User: The target is a DsbA family protein from Caulobacteraceae, paired with a 73-residue minibinder.

Target: MSMLRRLILGLMLATPLLASAATAGNLPRVGSADRTIGDPRAPVTVVEYGSLACPHCAEWQMATWYAFKERYVDTGQVRFVFRDMLTEPVTEATQAAAIARCSAPEQYFEVLHTFYRWQSTARNFGPVSEWYDRAIAVSGRSREDINACVQDPATLAAIRAAMTGGIAAGVTKTPTFFVDGKVVADGSLETLGAAIDAASGR

Starting binder: MSTREEVLAEVAPMLAFVVAFGDYDDADSEEGRRRLRELARSLIRFVLPPDVEVTEEEMQEYIDVFMDKFVDP

Computed backbone of the complex, before any changes:
Amino acid sequence: MSMLRRLILGLMLATPLLASAATAGNLPRVGSADRTIGDPRAPVTVVEYGSLACPHCAEWQMATWYAFKERYVDTGQVRFVFRDMLTEPVTEATQAAAIARCSAPEQYFEVLHTFYRWQSTARNFGPVSEWYDRAIAVSGRSREDINACVQDPATLAAIRAAMTGGIAAGVTKTPTFFVDGKVVADGSLETLGAAIDAASGR
Amino acid sequence: MSTREEVLAEVAPMLAFVVAFGDYDDADSEEGRRRLRELARSLIRFVLPPDVEVTEEEMQEYIDVFMDKFVDP
């Protein structure tokens, strides 16, 4: 029996409340714990569930993010939201997510980009400390302030809530994109663009 | 007392999500079980409050109970 089947069986027997939440599928509304870029009153909201440790998320960031941002975010059409889902290695993904969340708000998406830019270097060559150092260098805050903030229970609670909410909304892979609460097939500009046009009534 | 149970109930769906993308071929293999236990350790530490100190013996108890309840029920 595969590990996945064993885990699903154990989960169904032990956590009936989570099974009920999983069938609801509602995307959590954007709140004060979310990190966003673009006009907060934009007509369309795009949510990415991602992991700073996920290679596919890094690929999307490197290939697609800036073209998407220029076309949809910078033009006021889209409010973009990034929410954490943790993937392996979980300890390092958690620390990266915490550093990003502890950064100055205006630097958050540059910190994400810096983590993704250097992700393969950290994975293949290390040390992971240099991966953190590069992100802290663009964070807009001192190392001391970042270190204190990443240990704050509220920082970790926000990461847990994002992941729990994503699982309850039916997220099964990273990256996963929602356009106005509706999951889309992939993060290509063609797919995102079609969904954005549909949500805006164009 | 259900504090341990609450922690492990939060860990289980997170672990299931991570395993879906991981190369976790066989829970019966020695290596597969070792990797699963290490993943459980990481998620238990993540769910526990950062100011809660956990001894190695306590962590092994968390992991053993998790494996018994969710992997080998």

Where do they meet?

Model: The target's site includes a hydrophobic patch around L86 and I159, another around M163 and V171, the charged E88 and R160, and the N-terminal helix. All structures and binding changes here come from computational prediction, not measurement. Each round is compared with the parent, the best design so far.

User: Binder P50 rests on target P153 and L156, while F70 has no steady contact. What is your estimate for P50I/F70P?

Model: Binding is preserved, by this estimate, and the parent stays. In its loop, I50 meets target Q151 and P153, while P70 makes no lasting contact. The pose shifts, and binder R35 gains a salt bridge to target E88.

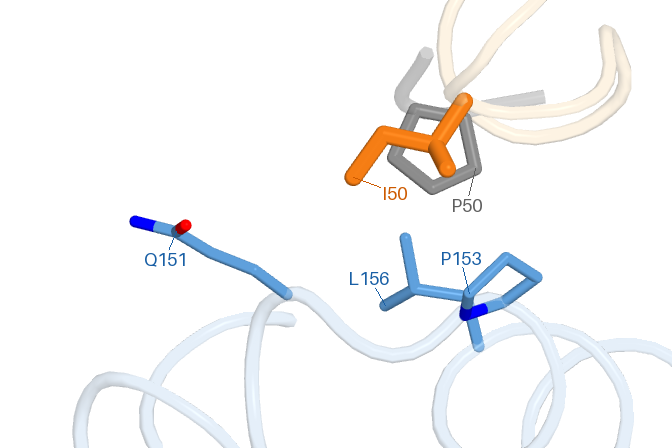
P50I, with the old side chain gray, the new one orange, and target Q151, P153 and L156 blue. Dashes in these pictures mark polar contacts in a single prediction; the text follows the consensus of the predictions, so the two can differ.

User: Does F70Y, at that same unengaged position in helix 3, compromise binding?

Model: No, it's a predicted improvement and becomes the parent. Y70 grazes target L7, and binder A16 gains contact with target L11. The binder may sit better against the target's N-terminal helix, though the added hydroxyl has no evident partner.

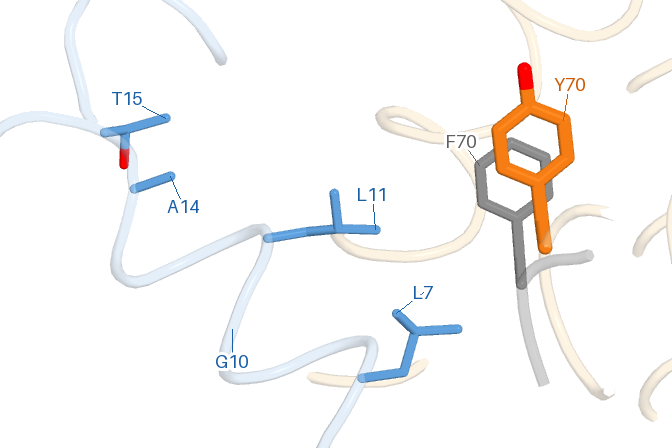
F70Y near target L7 and L11.

User: Consider S2K/L15F, at binder loop and helix 1 positions without steady target contacts. Does it raise, lower or preserve binding?

Model: It raises predicted binding, so both swaps carry forward. F15 remains unengaged, K2 lies near the like-charged target R160, and binder F46 gains a backbone hydrogen bond to R160. That bond may help, but neither swap can be credited alone.

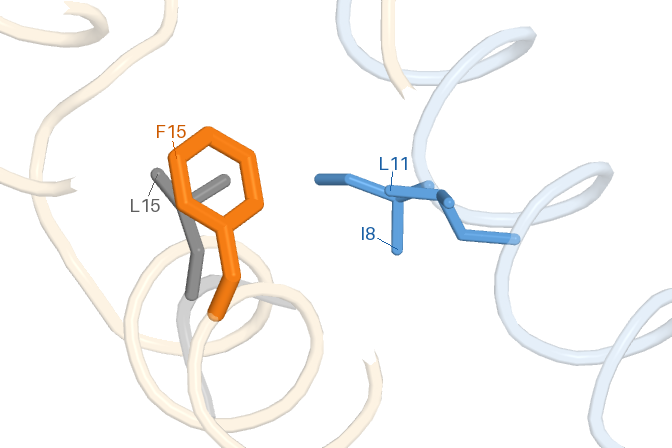
L15F near target I8 and L11.

User: In binder helix 2, L39 brushes target E88 and V90, while F46 nestles among target L86, T94, I159 and R160. Identify the impact of L39F/F46I.

Model: Computed binding strength decreases sharply, and the parent stays. No reliable pose emerges. Isoleucine may fill the ring's space poorly, or F39 may crowd its neighbors; this pair cannot separate those effects.

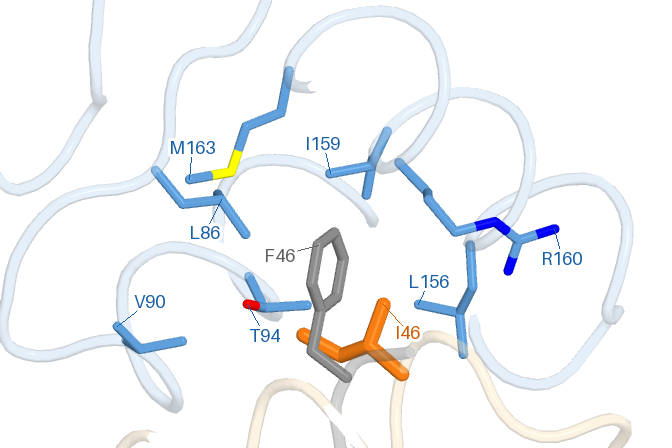
F46I among target L86, T94, I159 and R160.

User: Binder loop residue Y24 lies against target E88 and hydrogen-bonds to it. Should I prioritize Y24D?

Model: No, keep the parent; predicted binding falls steeply. The variant has no dependable placement. Aspartate removes the ring and would put negative charge near target E88, so repulsion plausibly compounds the lost packing.

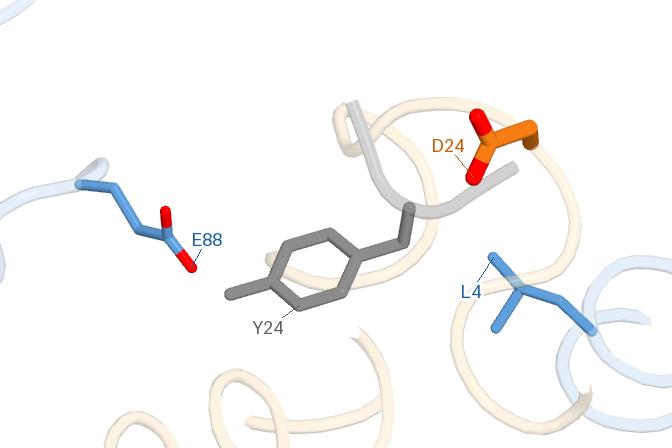
Y24D laid onto the parent's pose, with target L4 and E88.

User: Binder A20 in helix 1 skims target M12, and V47 in helix 2 leans on target R160. Does A20S/V47L strengthen, weaken or preserve binding?

Model: It weakens it greatly, by this estimate, and is dropped. S20 just reaches target T172, and L47 still meets R160. These similar contacts don't explain so large a loss.

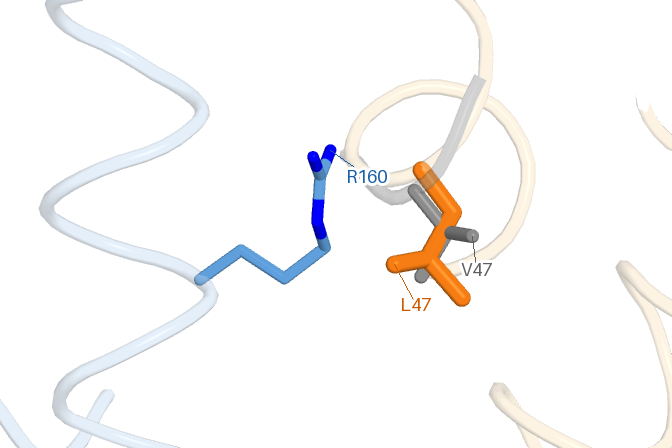
V47L beside target R160.

User: Binder S42, in helix 2, sits against target V90. Does S42K compromise binding?

Model: No, it roughly matches the parent in the model, so the parent stays. K42 only brushes target E88 and T91, forming no salt bridge. Target V90 gains binder V18 and loses L43, perhaps an even trade.

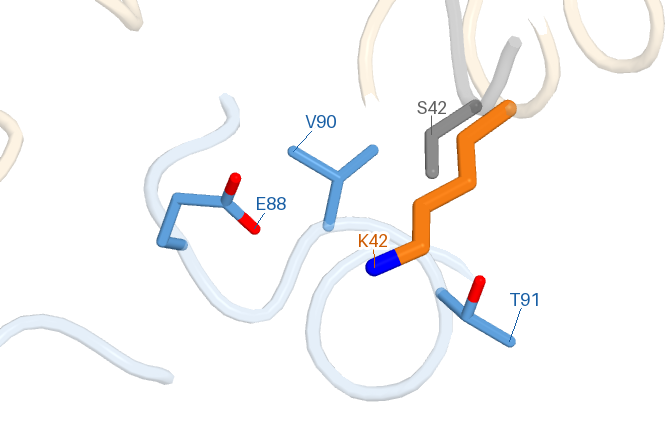
S42K with target E88, V90 and T91.

User: Consider F17M/A27L. Binder F17 in helix 1 contacts target M85, M163, I167 and V171 through K173, while loop residue A27 meets target L4. What happens to binding?

Model: The pair lowers modelled binding substantially and is set aside. No trustworthy pose remains. Flexible methionine may be a poor substitute for a broad ring, though the larger L27 could also contribute.

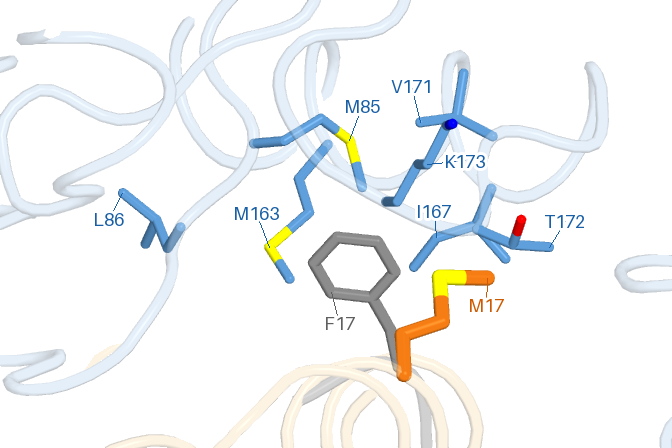
F17M laid onto the parent's pose, with target M85, M163, I167 and V171.

User: Binder F46 still touches target L86, T94, I159 and R160. Identify the impact of F46M alone.

Model: Predicted binding strength decreases greatly, so F46 stays. M46 keeps target L86 and the backbone bond to R160 and reaches L156, but loses packing with T94, I159 and R160. Binder D25 also loses its salt bridge to target R5, and V18 replaces L43 against target V90. Hydrophobicity alone seems insufficient here; the ring's shape probably matters.

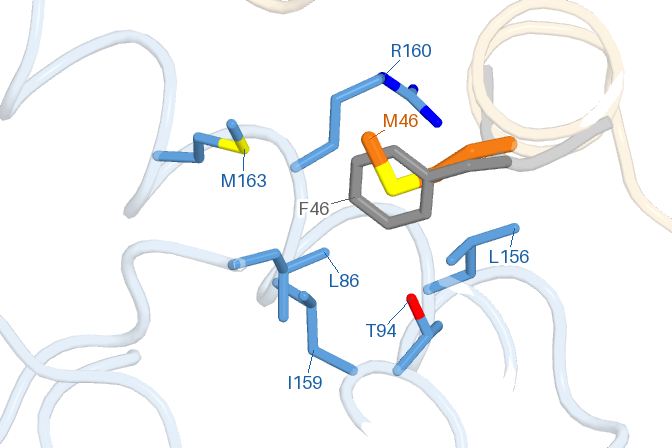
F46M among target L86, T94, L156, I159 and R160.

User: Binder F21, in helix 1, rests against target K173. Should I prioritize F21N?

Model: Yes, expected binding rises, making this the parent. N21 hydrogen-bonds to the backbone of target T172. Binder V18 gains target V90, while Y70 loses a contact with target L11. A small amide probably suits this target loop because it can pair with backbone groups as phenylalanine cannot.

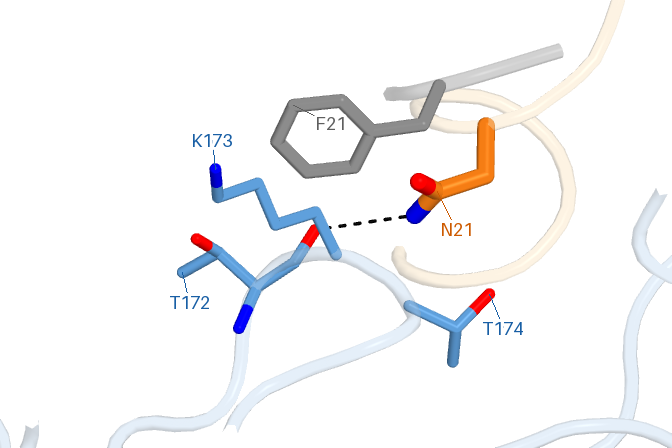
F21N beside target T172, K173 and T174.

User: Binder R35 in helix 2 forms a salt bridge with target E88. What is your best estimate for R35K?

Model: Predicted binding is preserved, and the parent stays. K35 keeps the charge but has no persistent target contact, suggesting that this bridge contributes little.

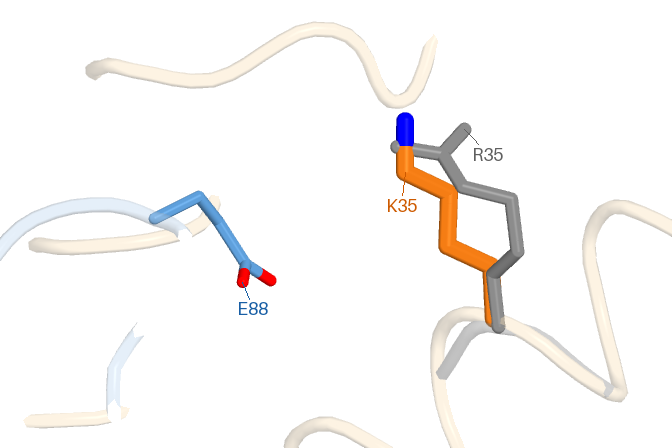
R35K near target E88.

User: Binder A27 touches target L4 from its loop. Does A27G compromise binding?

Model: No, it's computed to match the parent, which remains in place. G27 only grazes L4. Binder D23 gains a backbone hydrogen bond to target E88, while V18 loses its contact there, so small gains and losses may cancel.

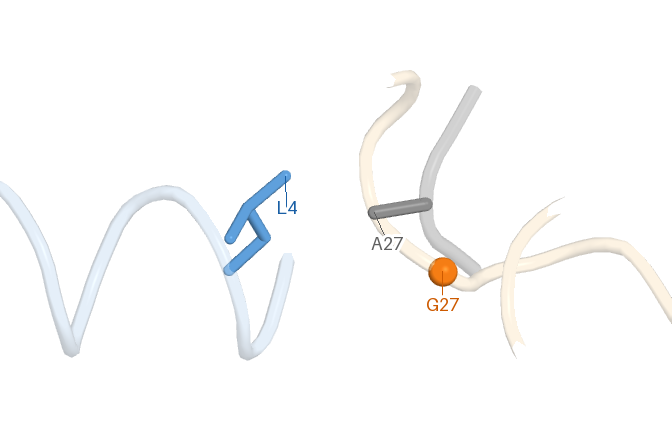
A27G beside target L4.

User: Consider Y24V/S42Y. Binder Y24 has its packing and hydrogen bond with target E88, and S42 touches target V90. Does binding rise, fall or hold?

Model: It holds in the prediction, and neither swap carries forward. V24 meets target R5, while Y42 lies against target V90 and T91 and hydrogen-bonds to T94. Binder L39 gains V90, and K2 no longer sits near R160, but R35 loses E88 and F46 loses T94. The new contacts may offset the losses, and valine avoids the charge that aspartate brings to position 24.

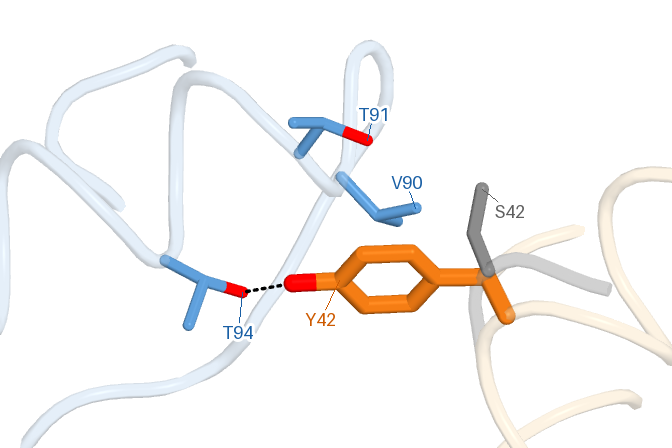
S42Y with target V90, T91 and T94.

User: Binder P50 still rests on target P153 and L156. Identify the impact of P50I by itself.

Model: Modelled binding strength is essentially unaffected, so P50 stays. I50 keeps both contacts and adds target Q151. This loop position apparently accepts either nonpolar side chain.

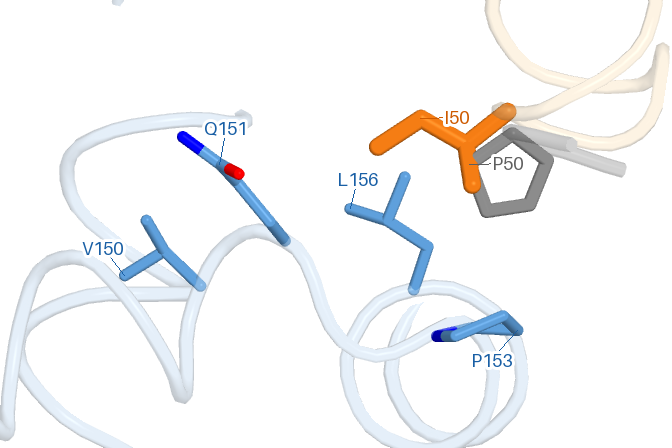
P50I near target Q151, P153 and L156.

User: Binder F17 now contacts target M85, M163, I167 and V171 through T174, and S42 meets target V90. Should I prioritize F17Q/S42N?

Model: No, predicted binding falls far below the parent's, and the pair is dropped. The binder adopts a different pose, with Q17 skimming target M62 and N42 touching target A63 and hydrogen-bonding to the backbones of A63 and A67. Losing the aromatic anchor is a likely cause, although neither swap is isolated.

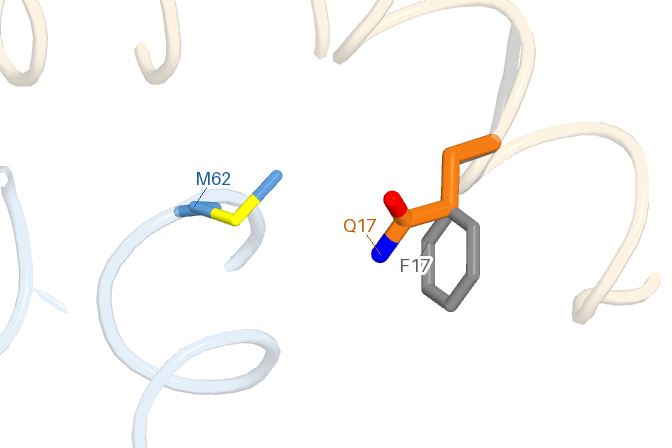
F17Q near target M62, with the old binder laid onto the new pose.

User: Binder P13 in helix 1 lies against target I167. Does P13Y strengthen, weaken or preserve binding?

Model: It weakens it markedly, by this estimate, so the parent stands. Y13 still meets I167, binder F15 gains target L7, and S42 loses target V90. Replacing compact proline with a large ring may alter how the helix sits, but the contacts leave the cause uncertain.

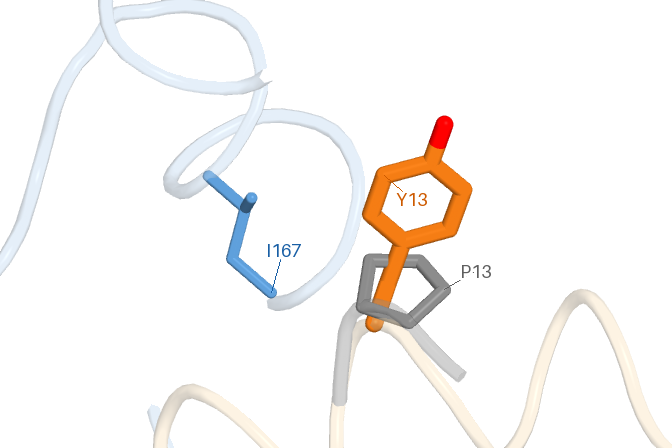
P13Y beside target I167.

User: Which design ranks highest overall?

Model: The one carrying S2K/L15F/F21N/F70Y, which is predicted to bind far better than the start and has a confidently modelled interface.

Final binder: MKTREEVLAEVAPMFAFVVANGDYDDADSEEGRRRLRELARSLIRFVLPPDVEVTEEEMQEYIDVFMDKYVDP

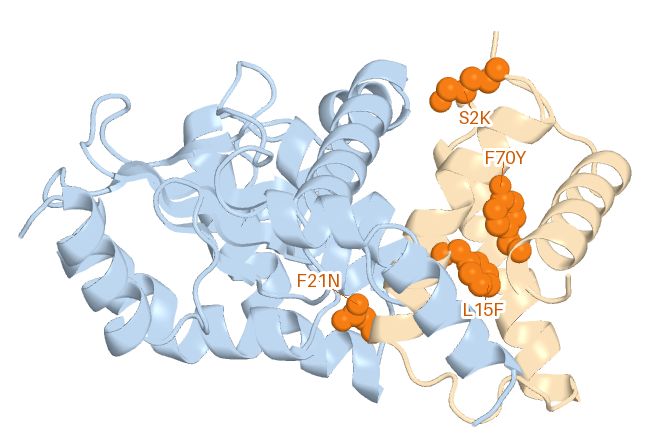
The final complex, with the target pale blue, the binder pale orange, and side chains that differ from the start as orange spheres.

User: What does this target want from a binder?

Model: The predictions favor two aromatic anchors: binder F46 against target L86, T94, I159 and R160, and binder F17 against target M85, M163, I167 and the V171 loop. The case for F46 is firmer, since F17 changes only in paired swaps. They also favor asparagine at binder position 21 to pair with the target's T172 backbone, tyrosine at 70, proline at 13, and K2 with F15 as a pair.

Binder positions 27, 35, 42 and 50 each tolerate a single swap without clear benefit. Y24 suits target E88, though valine is tolerated there alongside Y42. The predictions argue against aspartate at 24, tyrosine at 13, the A20S/V47L pair, and trading either anchor's ring for a smaller or more flexible side chain.